# Tuning a minibinder against Cx9C motif-containing protein 4

The target is mitochondrial Cx9C motif-containing protein 4 from Agaricales.

Target sequence: MAQDFKDPPCQAQACDLQACLNKNTYKPEKCDQHLRNLYLCCQRMYQESSDGKVESTACPIPNVVERWLKDHGQLEPQSKK

Starting binder sequence: SKERKEEIYKQFQFFKKFLQKQMKSQLKKAKENSDDDDSKEAIKKIHKDYEKSLKGLQLFFESFLKDAENN

Folding the sequences together gives this model.
Amino acid sequence: MAQDFKDPPCQAQACDLQACLNKNTYKPEKCDQHLRNLYLCCQRMYQESSDGKVESTACPIPNVVERWLKDHGQLEPQSKK
Amino acid sequence: SKERKEEIYKQFQFFKKFLQKQMKSQLKKAKENSDDDDSKEAIKKIHKDYEKSLKGLQLFFESFLKDAENN
Repeated sequence: MAQDFKDPPCQAQACDLQACLNKNTYKPEKCDQHLRNLYLCCQRMYQESSDGKVESTACPIPNVVERWLKDHGQLEPQSKK
Repeated sequence: SKERKEEIYKQFQFFKKFLQKQMKSQLKKAKENSDDDDSKEAIKKIHKDYEKSLKGLQLFFESFLKDAENN
């Protein structure tokens, strides 16, 4: 609890994004999947909150997460259908 | 789409603060581990990695801002 600010939910995904951006400084589109993975983690965090107001410093507010996923959510591989 | 641009900017500031916290943690660890030439090079690398990550983040969010301008 006391360390959640420094080690927030979804920090691993945020670190993966940072590493990708470091490696692909001038090709950020290669890191779209990492940002998507982070926001999927953020979405799950918000959905699992019983009172609806969990927060993480690795995650923007729920509205930004949902909007981005809606605009970019079709990066997933083809489903069986 | 002025509201979308504000959201994108807030997202950028959020991640920038995350990168700064990661850099500060790495610097503290590097300074505590050694004071020799290897520590000096590790500190330089940590700053350089932050600058590269920040530049990549900036370019990433510039593309989002361009998309928001077209909305």

All structures and binding changes here are computed, not measured, and reflect how a structure prediction model rates each variant's interface.

## Design 1

The substitutions D49T, K52H, K55L and F64V in the binder's second helix are predicted to diminish binding. In the starting binder, our first parent sequence, D49 grazes target N22, K52 rests against it, K55 lies on target T25 and Y26, and F64 covers target L35 and W68. The variant cannot be placed reliably, so the cause is unclear and the parent stays.

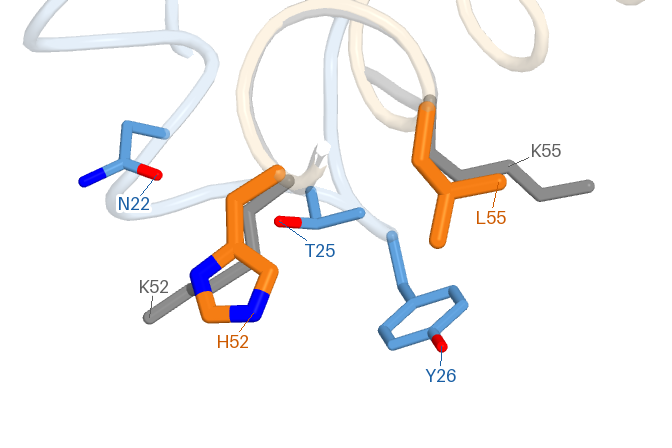
K52H and K55L near target N22, T25 and Y26, with old side chains gray, new ones orange and target residues blue. Here and below, any dashes link polar atoms that lie close in one sampled model; the text goes by what most predictions agree on, which may be fewer bonds.

## Design 2

Combining Q11L, F14M, L59G and F64V is strongly disfavored by the calculation, and no dependable pose emerges. Leucine cannot make binder Q11's hydrogen bond to target Y39, and glycine has no side chain to replace L59 against target Y26 and P28. Binder F14 also gives up the ring that covered the target's T57–P60 loop. F64V recurs from design 1, but is never tested alone.

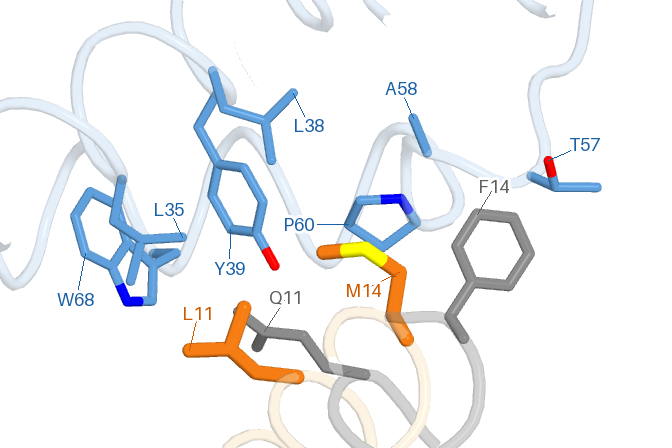
F14M and Q11L among target L35, L38, Y39, T57, A58, P60 and W68.

## Design 3

F18L, in the first helix, underperforms in silico. The phenylalanine lies against target Q11 and A14, whereas leucine only brushes target Q11. Elsewhere, binder R4 loses its salt bridge to target D71, E7 its hydrogen bond to target N63, and F14 its contact with target C59. The larger ring may help seat the whole helix, and it stays.

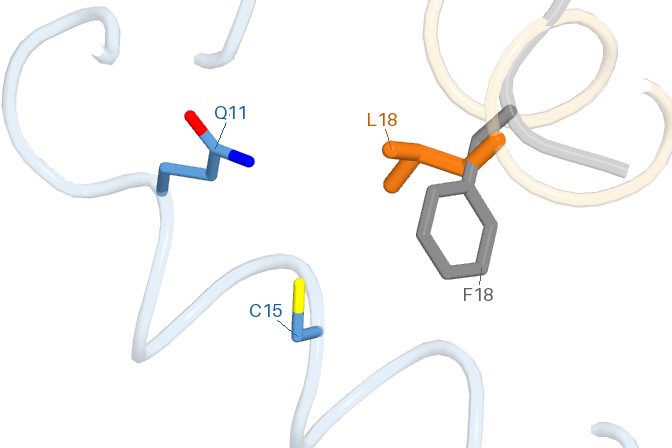
F18L beside target Q11 and C15, with the old binder laid onto the new pose.

## Design 4

Together, L19F and K52L are predicted to boost binding. On the first helix, F19 keeps leucine's contact with target Q18 and also reaches target L21. On the second, L52 still rests on target N22 and adds a backbone hydrogen bond to target T25. Binder S53 and F60 pick up target N22 and C31, respectively, while E7's bond to target N63 lapses. Fuller nonpolar packing plausibly explains the gain, and the pair enters the parent sequence.

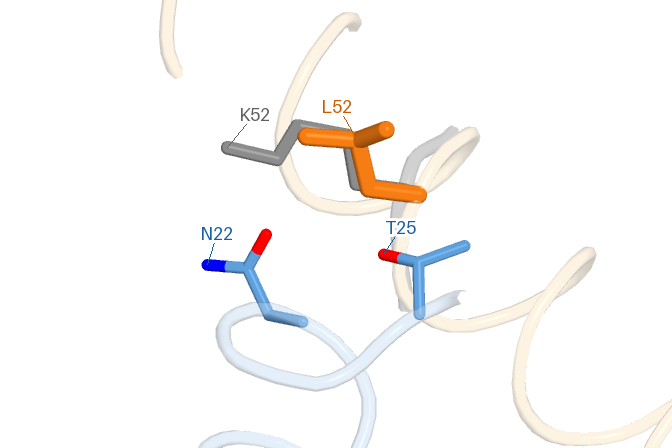
K52L next to target N22 and T25.

## Design 5

F14T is predicted to be harmless, though it offers no advantage and is not kept. Phenylalanine spans target T57, A58, C59 and P60, while the small threonine retains only P60. Broad coverage of this loop appears dispensable: a residue with many neighbors need not be an anchor.

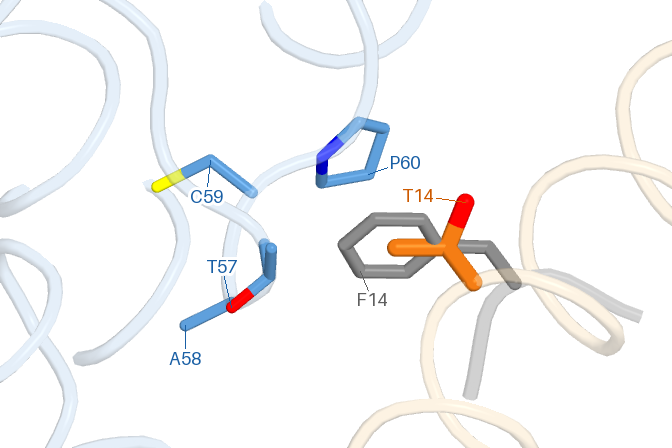
F14T against target T57, A58, C59 and P60.

## Design 6

With F14V, Q22E, G56P and L57R, the binder is far inferior by the score and has no trustworthy pose. In the parent, Q22 skims target Q11, C15 and Q18, G56 sits near target L21, T25 and P28, and L57 leans on target L21. Proline could distort the second helix, and arginine brings charge to a nonpolar contact. Both seem likelier culprits than F14V, since the similarly sized threonine is tolerated.

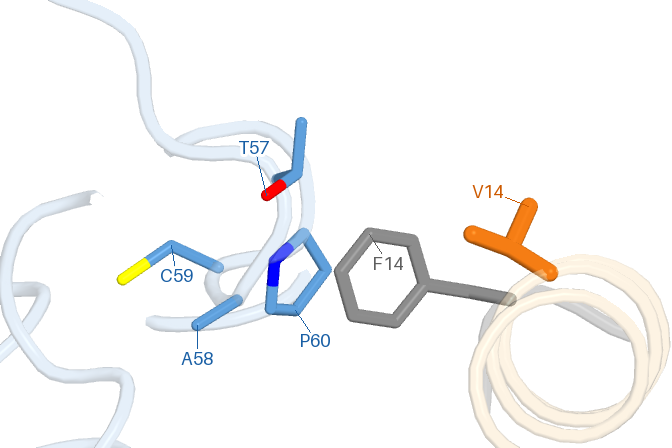
F14V by target T57, A58, C59 and P60, with the variant laid onto the earlier design's pose.

## Design 7

The set F14K, F15L, L52K and F60M leaves predicted binding about level, so the parent sequence stands. Binder K14 holds target T57 and C59, and K52 still meets target N22. L15 only grazes the target patch that phenylalanine filled: L17, L35, L38 and Y39. M60 keeps target P28, C31 and L35 but releases L21 and D32. Binder F61 now reaches target L35, perhaps compensating. Tolerance of lysine at 52 hints that F19 mattered more in design 4.

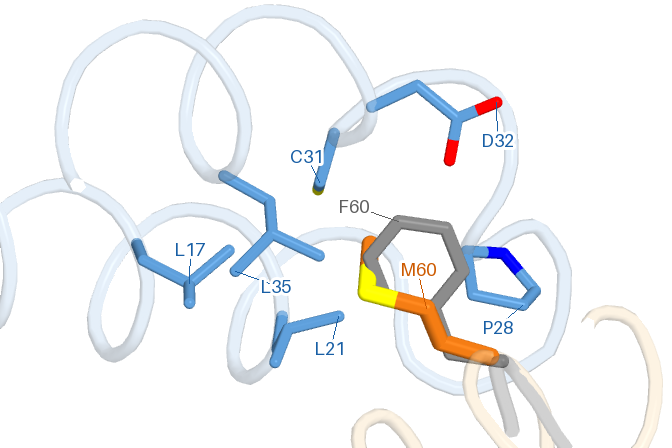
F60M among target L17, L21, P28, C31, D32 and L35.

## Design 8

F19H alone is predicted to be very harmful. The parent's phenylalanine sits on target Q18 and L21; with histidine, the complex is no longer modelled with confidence. Since leucine also supports a pose, this position probably needs hydrophobicity more than a ring. The polar imidazole would be costly to bury beside target L21, and F19 remains.

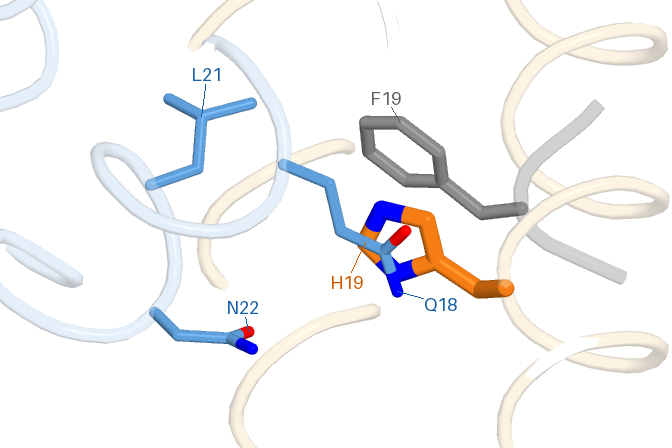
F19H near target Q18, L21 and N22.

## Design 9

A variant carrying F14Y, Q22Y, L52D and L59M underperforms badly in silico, although several contacts look attractive. Binder Y14 hydrogen bonds to the backbone of target S56 and C59, Y22 settles on target C15 and Q18, and M59 preserves contact with target Y26 and P28. D52, however, loses leucine's packing on target N22 and its backbone bond to T25. A short, acidic side chain may fit poorly where lysine and leucine serve, but the contacts hardly explain so large a drop. None of these substitutions is kept.

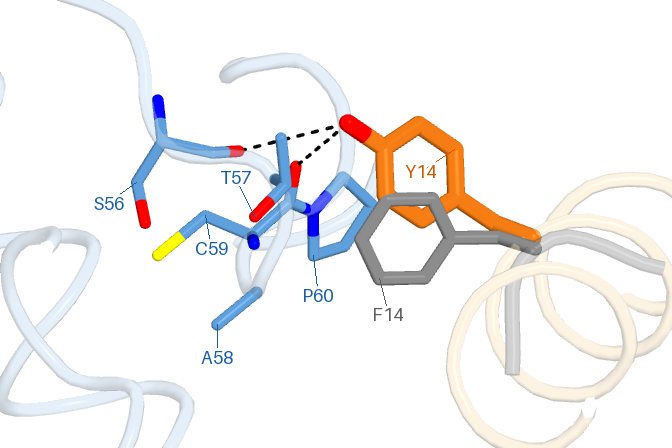
F14Y along target S56, T57, A58, C59 and P60.

## Design 10

E7D, early in the first helix, is favored by the calculation and joins the parent sequence. Both acids form a salt bridge with target R67, while binder S53 and F60 actually lose their packing on target N22 and C31. The contacts do not explain the gain, though the shorter aspartate may hold the charge pair with less flexibility.

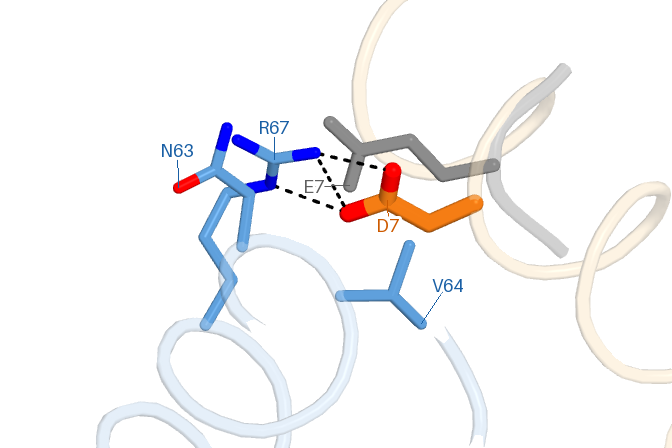
E7D facing target N63, V64 and R67.

## Design 11

Introducing K10H, F14K, S53A and S63R is predicted to be helpful. Where K10 only brushed target V64, H10 nestles against target P60, I61 and V64 and hydrogen bonds to the I61 backbone. Binder K14 lies along the loop and bonds to the backbone of target S56.

On the second helix, A53 trades serine's hydrogen bond to the target Q18 backbone for packing on N22. R63 replaces a disengaged serine, resting on target E29 and forming a salt bridge with D32, a natural match for this acidic patch. Binder F64 slips off target L35. All four substitutions carry forward, with their individual shares unknown.

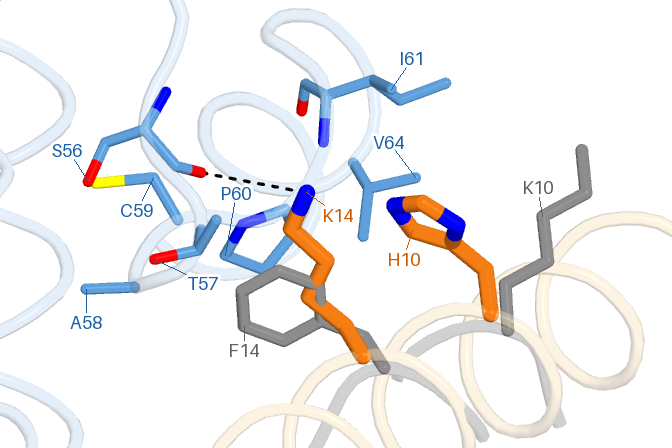
F14K and K10H beside target S56, T57, A58, C59, P60, I61 and V64.

## Design 12

K16S, F60M, F61K and F64Y together prove inferior by the score and are dropped. Binder position 16 has no stable contact either way. M60 retains target P28 and C31 but leaves L21, D32 and L35, and K61 abandons phenylalanine's contact with target L35. Y64 gains target L35 and a hydrogen bond to D32 but loses W68. Thinner hydrophobic coverage may be responsible, although design 7 shows that F60M can be accommodated.

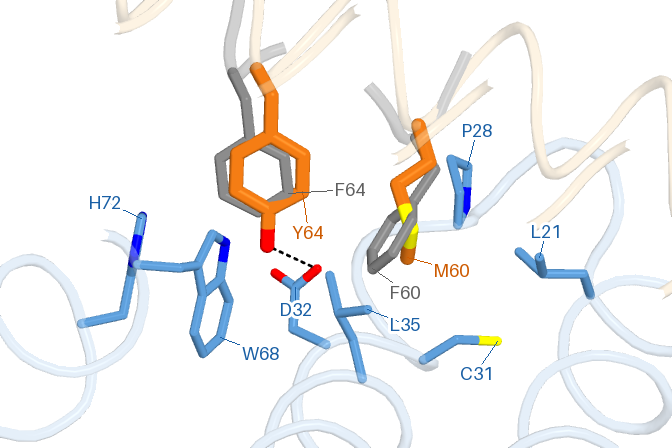
F60M and F64Y near target L21, P28, C31, D32, L35, W68 and H72.

## Design 13

The combination of I8V, F60M and D67E outperforms the parent sequence in silico and replaces it. Binder position 8 stays off the interface, and M60 again covers just target P28 and C31. E67, longer than aspartate, now hydrogen bonds to target H72. Binder L59 gains target P28 and F64 regains target L35, while K14 and F61 release target P60 and L35, respectively. The new bond may help, and F60M's presence here points toward the other substitutions as the trouble in design 12.

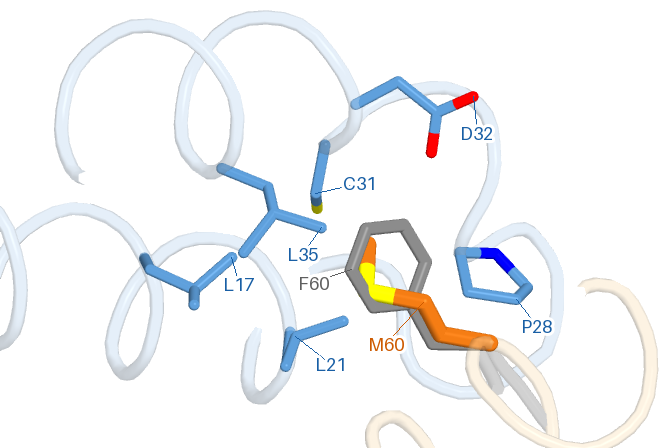
F60M surrounded by target L17, L21, P28, C31, D32 and L35.

## Design 14

K21E makes no appreciable difference to the calculation and is not adopted. The binder's lysine only skims target T57, and glutamate has no lasting contact. Tolerance of a charge reversal fits a position on the fringe of the interface.

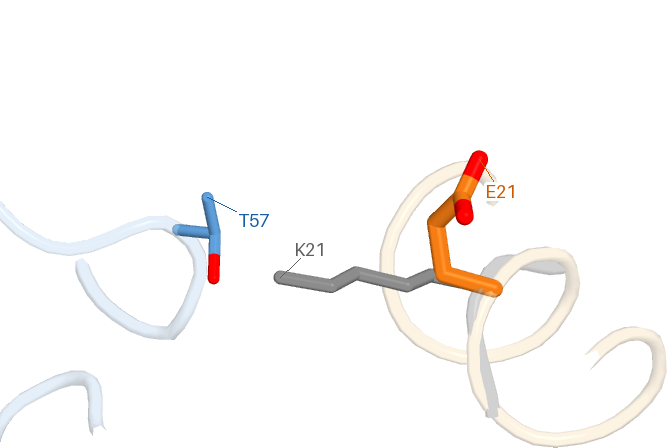
K21E near target T57.

## Design 15

Q11M, K21E and S25K are jointly predicted to diminish binding, leaving the parent in place. Binder M11 keeps target Y39, P60 and V64 and adds W68, but cannot make glutamine's hydrogen bond to Y39. E21 remains disengaged, and K25 forms a new salt bridge with target D7. Binder K14 shifts along the loop, and F64 loses target H72. An added salt bridge evidently guarantees no predicted gain.

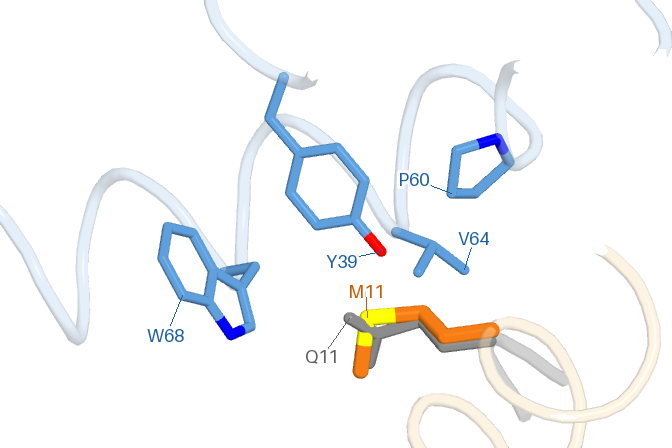
Q11M against target Y39, P60, V64 and W68.

## Design 16

With Q11M, F15L and Q20E, predicted binding is essentially unchanged, and the parent sequence is retained. Binder M11 again exchanges the target Y39 hydrogen bond for packing on W68. L15 keeps target L17 and gains A58, but gives up L35, L38, Y39 and P60, while E20 stays clear. Binder K14, K17 and F18 make new contacts with target T57, possibly offsetting the losses. Since Q11M is tolerated here and K21E alone is neutral, suspicion in design 15 falls on S25K or the combination.

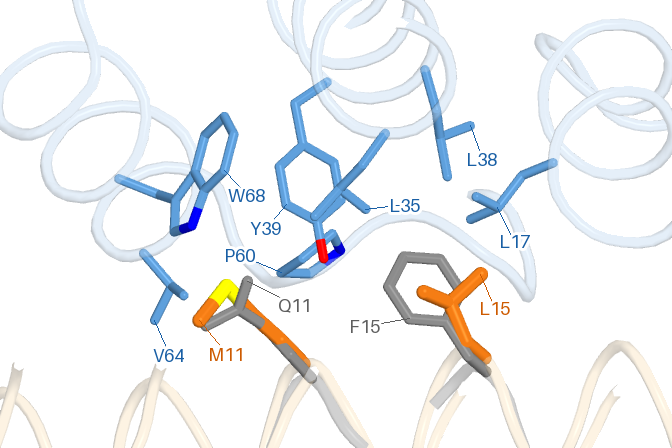
F15L and Q11M among target L17, L35, L38, Y39, P60, V64 and W68.

## Design 17

E6A is neutral by the score and is not carried forward. Neither glutamate nor alanine at this first-helix position engages the target consistently, so removing the charge has little to disturb.

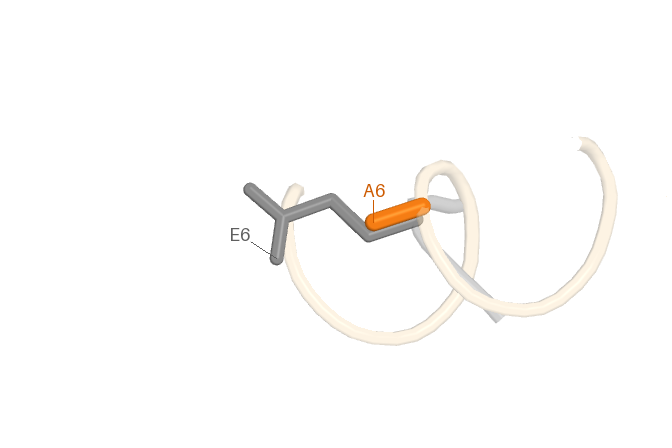
E6A, with no target residue close enough to be drawn.

## What the predictions favor

The best binder overall is design 13, which has a confidently modelled interface and is far superior to the start by the score. It carries E7D, I8V, K10H, F14K, L19F, K52L, S53A, F60M, S63R and D67E.

Final sequence: SKERKEDVYHQFQKFKKFFQKQMKSQLKKAKENSDDDDSKEAIKKIHKDYELALKGLQLMFERFLKEAENN

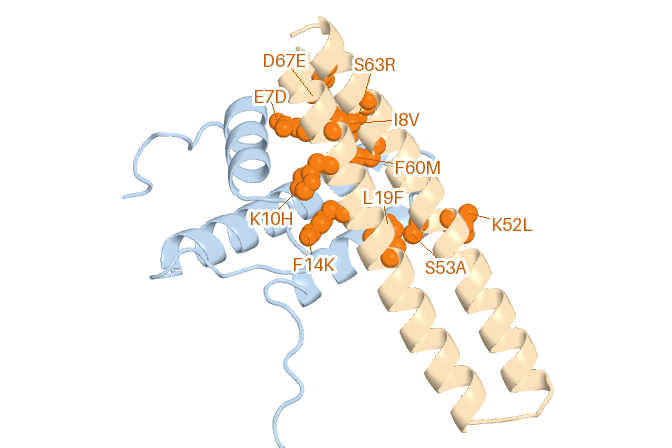
The whole final complex, with the target pale blue, the binder pale orange and side chains that differ from the start as orange spheres.

The predictions favor a hydrophobic center spread across both binder helices. The clearest evidence, from single substitutions, supports phenylalanine at binder position 18, against target Q11, A14 and C15, and a large nonpolar residue at 19, against target Q18 and L21. Binder F15, L57, L59, M60 and F64 extend this surface over target L17, L21, Y26, P28, L35 and W68, although leucine at 15 and either phenylalanine or methionine at 60 can be accommodated.

Around that center, the favored designs offer complementary polar groups: binder D7 for target R67, R4 for target D71, H10 for the target I61 backbone, Q11 for target Y39, R63 for target D32 and E67 for target H72. Of these, only D7 is tested alone. Binder position 14 accepts threonine or lysine in place of a ring, and positions 6 and 21 tolerate changes in charge.

The calculations argue most directly against shrinking binder F18 to leucine or putting polar histidine at 19. More tentatively, because these occur only in disfavored combinations, they advise against proline at 56, glycine at 59, valine at 64, aspartate at 52, and charged replacements for the hydrophobic residues at 57 and 61.